User: The target is the bacterial addiction module toxin RelE: MYEIIIKKSALKELRNIPKTLRLQIITKIDELASDLRPQGVKKLESSKNDYRIRVGDFRIVYQIYDDRLIIDVIKVAHRREVYKNK

The starting antibody Fv, with its heavy (HC) and light (LC) chains each numbered sequentially: VH: QVQLVQSGAEVKKPGASVKVSCKASGYTFTTYAINWVRQATGQGLEWMGWINLSKGWAGYAQKFQGRVTMTRNTSISTAYMELSSLRSEDTAVYYCARAPIFAFLGGLDYWGQGTTVTVSS VL: QSVLTQPPSVSAAPGQKVTISCSGSSSNYDPNFVSWYQQLPGTAPKLLIYDIDDRHSGIPDRFSGSKSGTSATLGITGLQTGDEADYYCGTRAQDSLTNLVFGGGTKLTVL

This is the structural model for those sequences.
């Protein structure tokens, strides 16, 4: 199984999310340890190793390191700039 | 309502093992984790480890590595902690507590009543 | 001997205010994710505060949490005799998503 690491900035984003919605996001992050590329995942063209999944209005960006069996969650972000500014 | 009910008190001799149960109700058991915390008389709280109730993966504090096993039975919503090679310093109250999978992002929000384990010759 | 340092005891009169500090070494302490627990005599601990300053359901607002630099603080105003208890801080072990560490506890006496 893969080990999950969460960058400090992503942890701060998670802390600012209301507890109920945060539980949904944490559960999805934990599922990555056994399903590295879940249905609906996108590989981001700007990086060799960046993947994105959606949980509601949130995007979770992570990297996969097969040599160390690590998933590194680097960003948890709301889509509010696109959602709210349109 | 969320409730964690633990098994009853145990008296054990040094070298024996103890297995404490923690039955959960009032929520979806597999969406959370269970953490185990012990407290010797007159002492503070000591984190022992945790178990992911969906996947059955457990992690232990280094102090208990090799002596503790945490398991669960999802069909009866019950978590277990087994501590082997008991010594007198293992005399303590053992608590189960519910947390999100990443426990620090919400704390240990509901606790069992505690299980007293006494190790004496 | 605890990784997190709390004063061993504090005391104040009914109606007064008290604070309890929690600090640790940078290697085993993350002040951004501190929780506070109350343990009344003979009972299991109870969550008071999580995520530094968020009150758990049913906790009155005279209990508050804050952070200053590397130190976390539990504040209790309007002290009542029923507040006599042991108080523990807890947080993540540094670089862990799952492992917790607790302070050594603070005994509050209401005189």
């Amino acid at each position: 199984m893969y080990e999950i690491i969460i960058k400090k900035s992503a942890l701060k984003e998670l802390r600012n999310i209301p507890k109920t919605l945060r539980l949904q996001i944490i559960t999805k992050i934990d599922e990555l340890a056994s399903d590295l590329r879940p249905q609906g995942v996108k590989k981001l063209e700007s990086s060799k190793n960046d993947y994105r999944i959606r949980v509601g209005d949130f995007r979770i960006v992570y990297q996969i390191y097969d040599d160390r069996l690590i998933i590194d969650v680097i960003k948890v972000a709301h889509r509010r700039e696109v959602y709210k500014n349109k | 309502q969320v409730q964690l009910v633990q098994s009853g008190a145990e008296v054990k001799k040094p070298g024996a093992s103890v297995k404490v149960s923690c039955k959960a109700s009032g929520y979806t058991f597999t969406t959370y984790a269970i953490n185990w915390v012990r407290q010797a008389t007159g002492q503070g709280l000591e984190w022992m480890g945790w178990i992911n109730l969906s996947k059955g993966w457990a992690g232990y504090a280094q102090k208990f590595q090799g002596r503790v096993t945490m398991t669960r039975n999802t069909s009866i919503s019950t978590a277990y902690m087994e501590l082997s090679s008991l010594r007198s310093e293992d005399t303590a109250v053992y608590y189960c507590a519910r947390a999100p999978i990443f426990a620090f992002l919400g704390g240990l929000d509901y606790w069992g009543q505690g299980t007293t384990v006494t190790v004496s010759s | 001997q605890s990784v997190l340092t709390q004063p061993p005891s504090v005391s104040a009169a009914p109606g007064q205010k008290v604070t309890i500090s929690c600090s640790g070494s940078s290697s085993n302490y993350d002040p951004n994710f501190v929780s506070w627990y109350q343990q009344l005599p003979g009972t299991a601990p109870k969550l008071l505060i999580y995520d530094i300053d968020d009150r758990h359901s049913g906790i009155p607002d005279r209990f508050s949490g804050s952070k200053s630099g590397t130190s976390a603080t539990l504040g209790i105003t309007g002290l009542q005799t029923g507040d006599e208890a042991d108080y523990y801080c807890g947080t993540r072990a540094q670089d862990s998503l799952t492992n917790l560490v607790f302070g050594g506890g603070t005994k509050l006496t209401v005189l």

Reply: All structures and outcomes here are computed predictions, judged at the binding interface rather than measured.

User: What does the first trial, tyrosine in place of LC Thr98, do?

Reply: Thr98 has no steady contact with the target. Predicted affinity is much higher with tyrosine, and this variant becomes the template, the running best that takes the next replacement. Tyr98 hydrogen-bonds to target Asp30, probably bridging a gap too wide for threonine. Elsewhere, LC Asp53 gains a salt bridge to target Arg15.

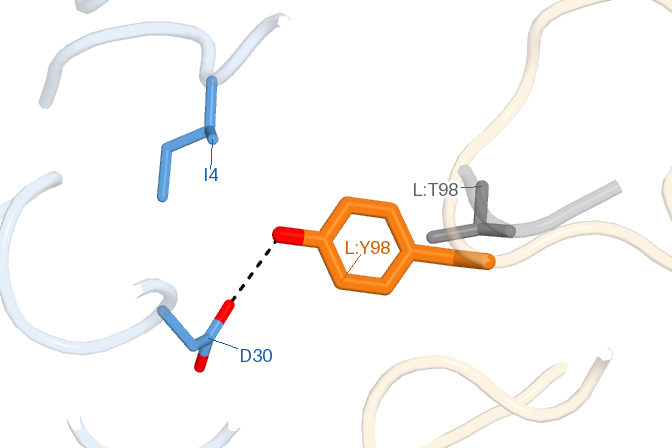
Tyrosine (orange) in place of LC Thr98 (gray), with target Ile4 and Asp30 (blue). Throughout, dashed lines are the polar contacts of just the one model drawn; only those that persist from model to model count as bonds in the text.

User: And tryptophan in place of LC Asn32?

Reply: Asn32 makes a backbone hydrogen bond with target Arg15. The variant comes out far behind in the prediction. No reliable pose emerges, so crowding by the large ring is only a guess.

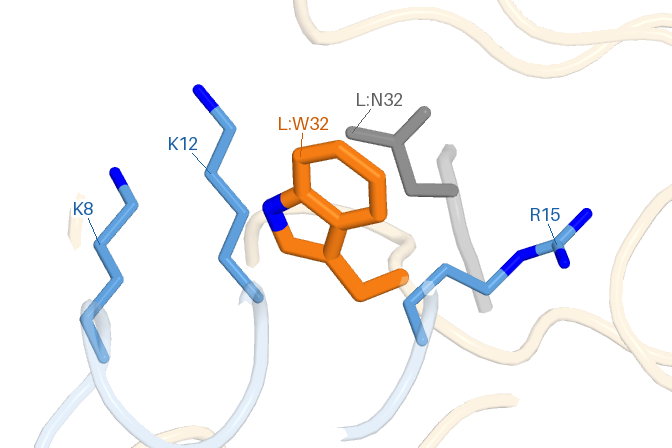
Tryptophan in place of LC Asn32, with target Lys8, Lys12 and Arg15.

User: What about glutamate in place of HC Asn52?

Reply: Asn52 hydrogen-bonds to target Asp30. Glutamate is predicted to destabilize the complex greatly. Its position is uncertain, but repulsion between two carboxylates is a plausible cause.

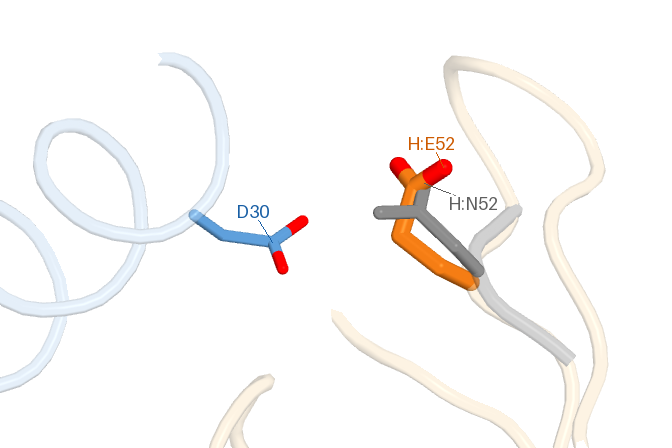
Glutamate in place of HC Asn52, overlaid on the template's pose, with target Asp30.

User: Valine in place of HC Leu105, with leucine in place of LC Ile52?

Reply: Leu105 rests against target Leu14 and Arg22, while Ile52 grazes target Arg15. The pair is far inferior by the score and yields no dependable pose. Valine may be too short, but neither replacement is tested alone.

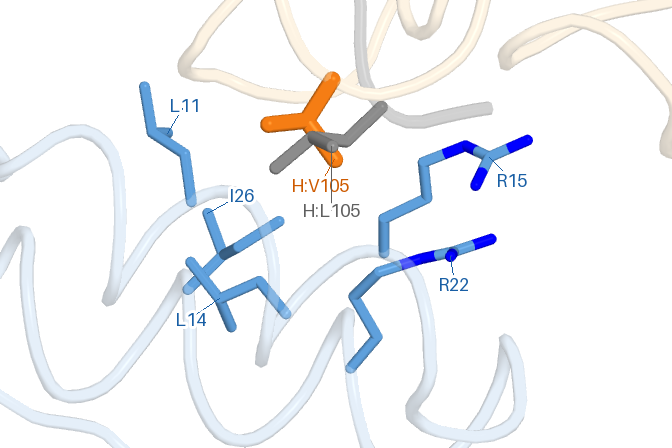
Valine in place of HC Leu105, with target Leu14, Arg22 and their neighbors.

User: How does valine in place of HC Tyr32 fare?

Reply: Tyr32 lies against target Leu23. Predicted affinity is much lower. The new contacts are unresolved, though valine probably cannot cover that leucine as a ring does.

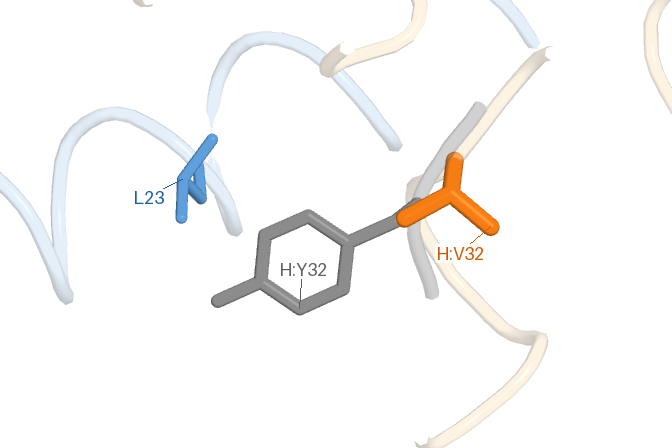
Valine in place of HC Tyr32, with target Leu23.

User: And histidine in place of HC Phe104?

Reply: Phe104 contacts target Leu11. Histidine falls far behind in the prediction, without a trustworthy pose. A smaller, polar ring presumably suits this hydrophobic spot poorly.

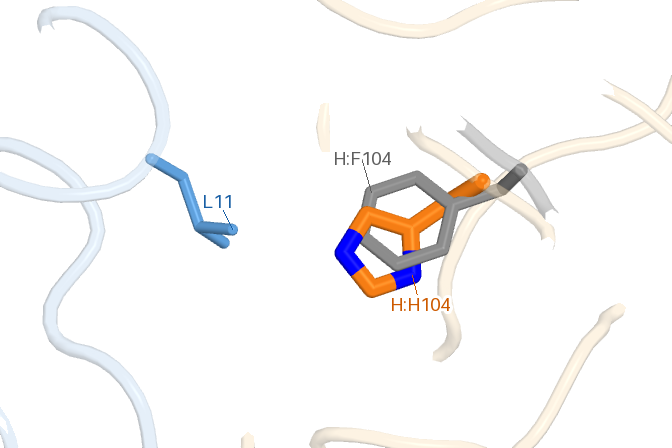
Histidine in place of HC Phe104, with target Leu11.

User: What of proline in place of HC Phe102, plus histidine in place of LC Tyr98?

Reply: Phe102 sits among target Ile6, Ile26, Ile29 and Asp30, and Tyr98 hydrogen-bonds to that aspartate. This variant is inferior by the score. Histidine keeps the hydrogen bond, but proline touches only Ile26 and the binder shifts. Lost hydrophobic packing may be responsible, although the two effects cannot be separated.

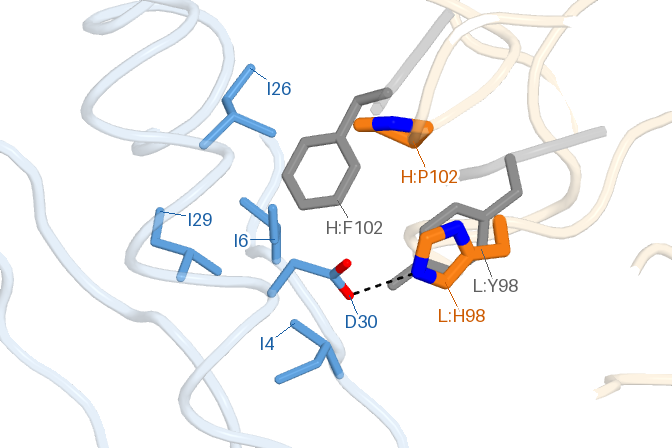
Proline in place of HC Phe102 and histidine in place of LC Tyr98, with target Ile6, Ile26, Ile29 and Asp30.

User: Lysine in place of HC Asn52, with tyrosine in place of HC Trp57?

Reply: Asn52 hydrogen-bonds to target Asp30, and Trp57 covers target Met1, Ala33 and Ser34. The pair comes out ahead in the prediction and joins the template. Lys52 forms a salt bridge with Asp30, while Tyr57 retains only Met1. Charge pairing would fit glutamate's opposite result at HC position 52, though tyrosine may also contribute.

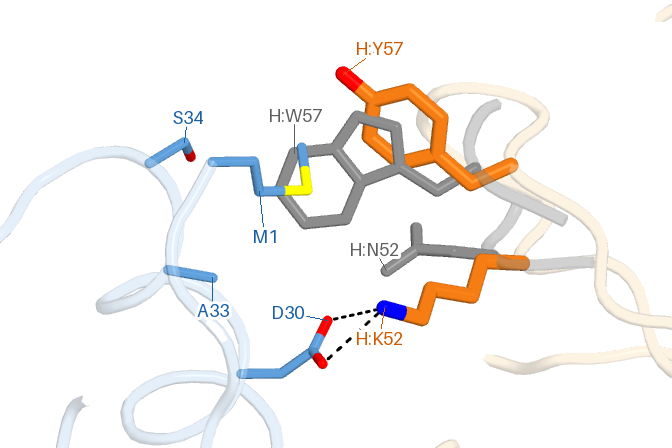
Lysine in place of HC Asn52 and tyrosine in place of HC Trp57, with target Met1, Asp30, Ala33 and Ser34.

User: How about methionine in place of HC Ile101 and glutamine in place of LC Asp51?

Reply: Ile101 touches target Thr27 and Asp30. Asp51 has a salt bridge to target Arg22, plus packing and a backbone hydrogen bond with target Arg15. Together the replacements are predicted to destabilize the complex severely. Methionine keeps only Asp30, and glutamine only the Arg15 packing. Removing a negative charge beside two arginines is a likely cost, but methionine's share is unknown.

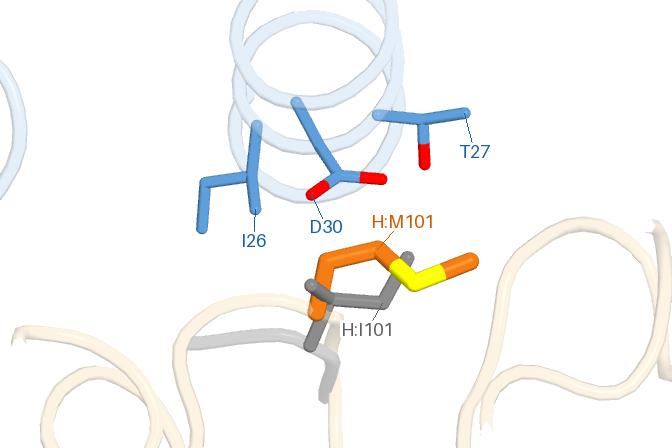
Methionine in place of HC Ile101, with target Ile26, Thr27 and Asp30.

User: Tyrosine in place of HC Gly106, with tryptophan in place of LC Phe33?

Reply: Gly106 just brushes target Arg22, and Phe33 leans on target Leu11 and Arg15. Predicted affinity is far lower. Tryptophan keeps both contacts, while tyrosine meets target Arg22 and Ile26 and hydrogen-bonds to the backbone of target Lys19 and Leu23. However, HC Tyr32 loses target Leu23 and HC Leu105 loses target Leu14, suggesting that the added bulk displaces existing packing.

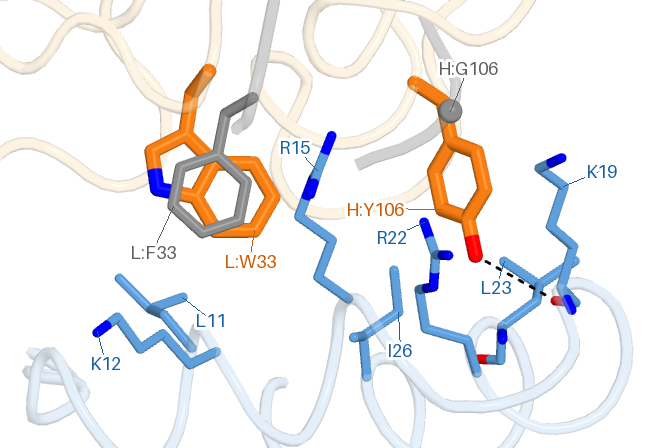
Tyrosine in place of HC Gly106 and tryptophan in place of LC Phe33, with target Leu11, Arg15, Lys19, Arg22 and Leu23.

User: And arginine in place of HC Leu105, with isoleucine in place of LC Asn32?

Reply: In this template, Leu105 contacts target Leu14, Arg15 and Arg22, and Asn32 has packing and a backbone hydrogen bond with Arg15. By the score, the variant is greatly inferior. The binder shifts, with isoleucine against target Lys8, Leu11, Lys12 and Arg15, and the new arginine near target Arg22. Those like charges probably repel, though either replacement could be costly.

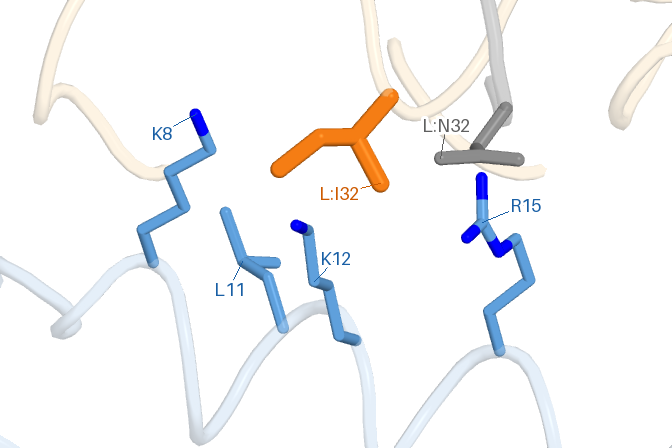
Isoleucine in place of LC Asn32, with target Lys8, Leu11, Lys12 and Arg15.

User: What about phenylalanine in place of HC Tyr32 and tryptophan in place of LC Tyr50?

Reply: Tyr32 touches target Leu23, and Tyr50, a framework residue, touches target Lys19. The prediction puts this pair far behind. Both contacts survive and tryptophan also reaches target Arg22, but HC Leu105 loses target Leu14 and LC Asp51 loses its hydrogen bond with target Arg15. The larger ring may disturb its neighbors, although the contacts hardly explain so large a drop.

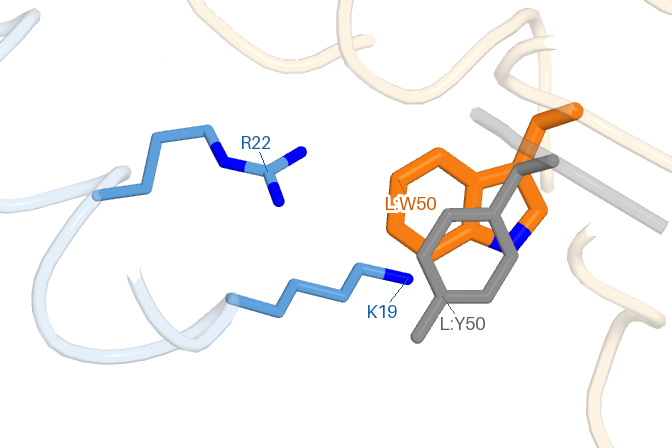
Tryptophan in place of LC Tyr50, with target Lys19 and Arg22.

User: Phenylalanine in place of HC Gly106?

Reply: Gly106 has only its glancing contact with target Arg22. Phenylalanine is predicted to destabilize the complex strongly. It contacts target Lys19, Arg22, Leu23 and Ile26, but the binder moves and HC Tyr32 again loses Leu23. Taken with the tyrosine variant, this suggests there is no room here for a ring.

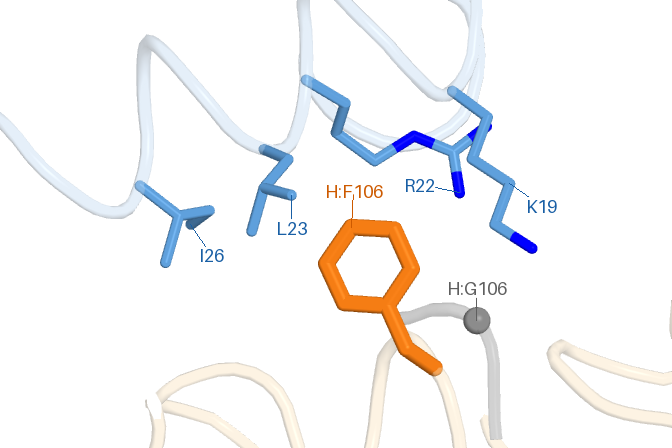
Phenylalanine in place of HC Gly106, with target Lys19, Arg22, Leu23 and Ile26.

User: And valine in place of HC Ile101?

Reply: Ile101 rests on target Thr27 and Asp30. Predicted affinity is higher, so valine enters the template. It touches target Ile26 and Asp30, while HC Phe102 and LC Tyr98 gain packing against Asp30 and HC Leu105 gains a backbone hydrogen bond with target Arg22. The smaller side chain may let this loop, CDR-H3, settle closer.

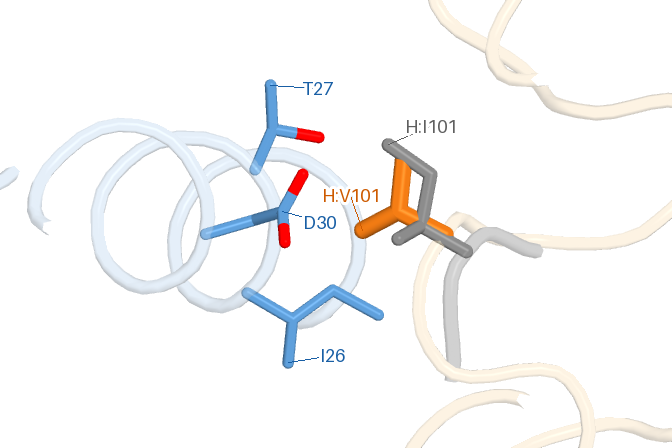
Valine in place of HC Ile101, with target Ile26, Thr27 and Asp30.

User: How does phenylalanine in place of HC Leu105 fare?

Reply: Leu105 lies against target Leu14 and Arg22, with that backbone hydrogen bond. Phenylalanine comes out behind in the prediction. It also reaches target Leu11, Arg15 and Ile26, but the hydrogen bond disappears and LC Asp51 loses its packing with Arg15. Fit seems to matter more here than extra contact.

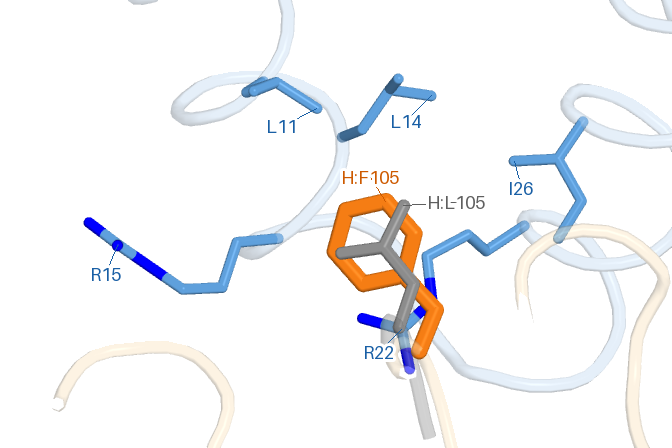
Phenylalanine in place of HC Leu105, with target Leu11, Leu14, Arg15, Arg22 and Ile26.

User: Which design ranks highest overall?

Reply: The template carrying LC Tyr98 and HC Lys52, Tyr57 and Val101, which is far superior to the start by the score: VH: QVQLVQSGAEVKKPGASVKVSCKASGYTFTTYAINWVRQATGQGLEWMGWIKLSKGYAGYAQKFQGRVTMTRNTSISTAYMELSSLRSEDTAVYYCARAPVFAFLGGLDYWGQGTTVTVSS VL: QSVLTQPPSVSAAPGQKVTISCSGSSSNYDPNFVSWYQQLPGTAPKLLIYDIDDRHSGIPDRFSGSKSGTSATLGITGLQTGDEADYYCGTRAQDSLYNLVFGGGTKLTVL

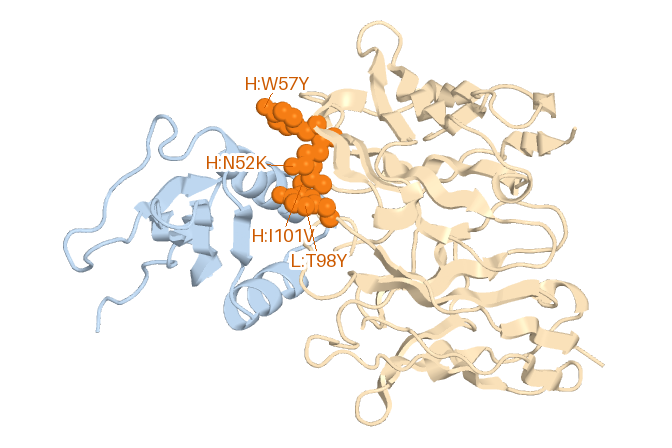
The final complex, with the target pale blue, the binder pale orange and side chains that differ from the start as orange spheres.

User: What does this target want from a binder?

Reply: The predictions favor hydrophobic cover, largely over the target's helices. On the HC, that means a compact Val101 on target Ile26, Phe102 on target Ile6, Ile26 and Ile29, Phe104 on target Leu11, Leu105 on target Leu14 and Tyr32 on target Leu23. On the LC, Phe33 covers target Leu11, Tyr50 meets target Lys19, and Leu97 meets target Ile4 and Ile6.

They also favor complementary polar partners: positive HC Lys52 and hydrogen-bonding LC Tyr98 for target Asp30, acidic LC Asp51 and Asp53 for target Arg22 and Arg15, and HC Asp109 for target Lys19. Some of these roles rest on modelled contacts alone.

The predictions disfavor an acid at HC position 52, rings at HC positions 105 and 106, tryptophan at LC position 32, and smaller or more polar substitutes for HC Tyr32 and Phe104. A positive charge beside target Arg22 is probably best avoided too.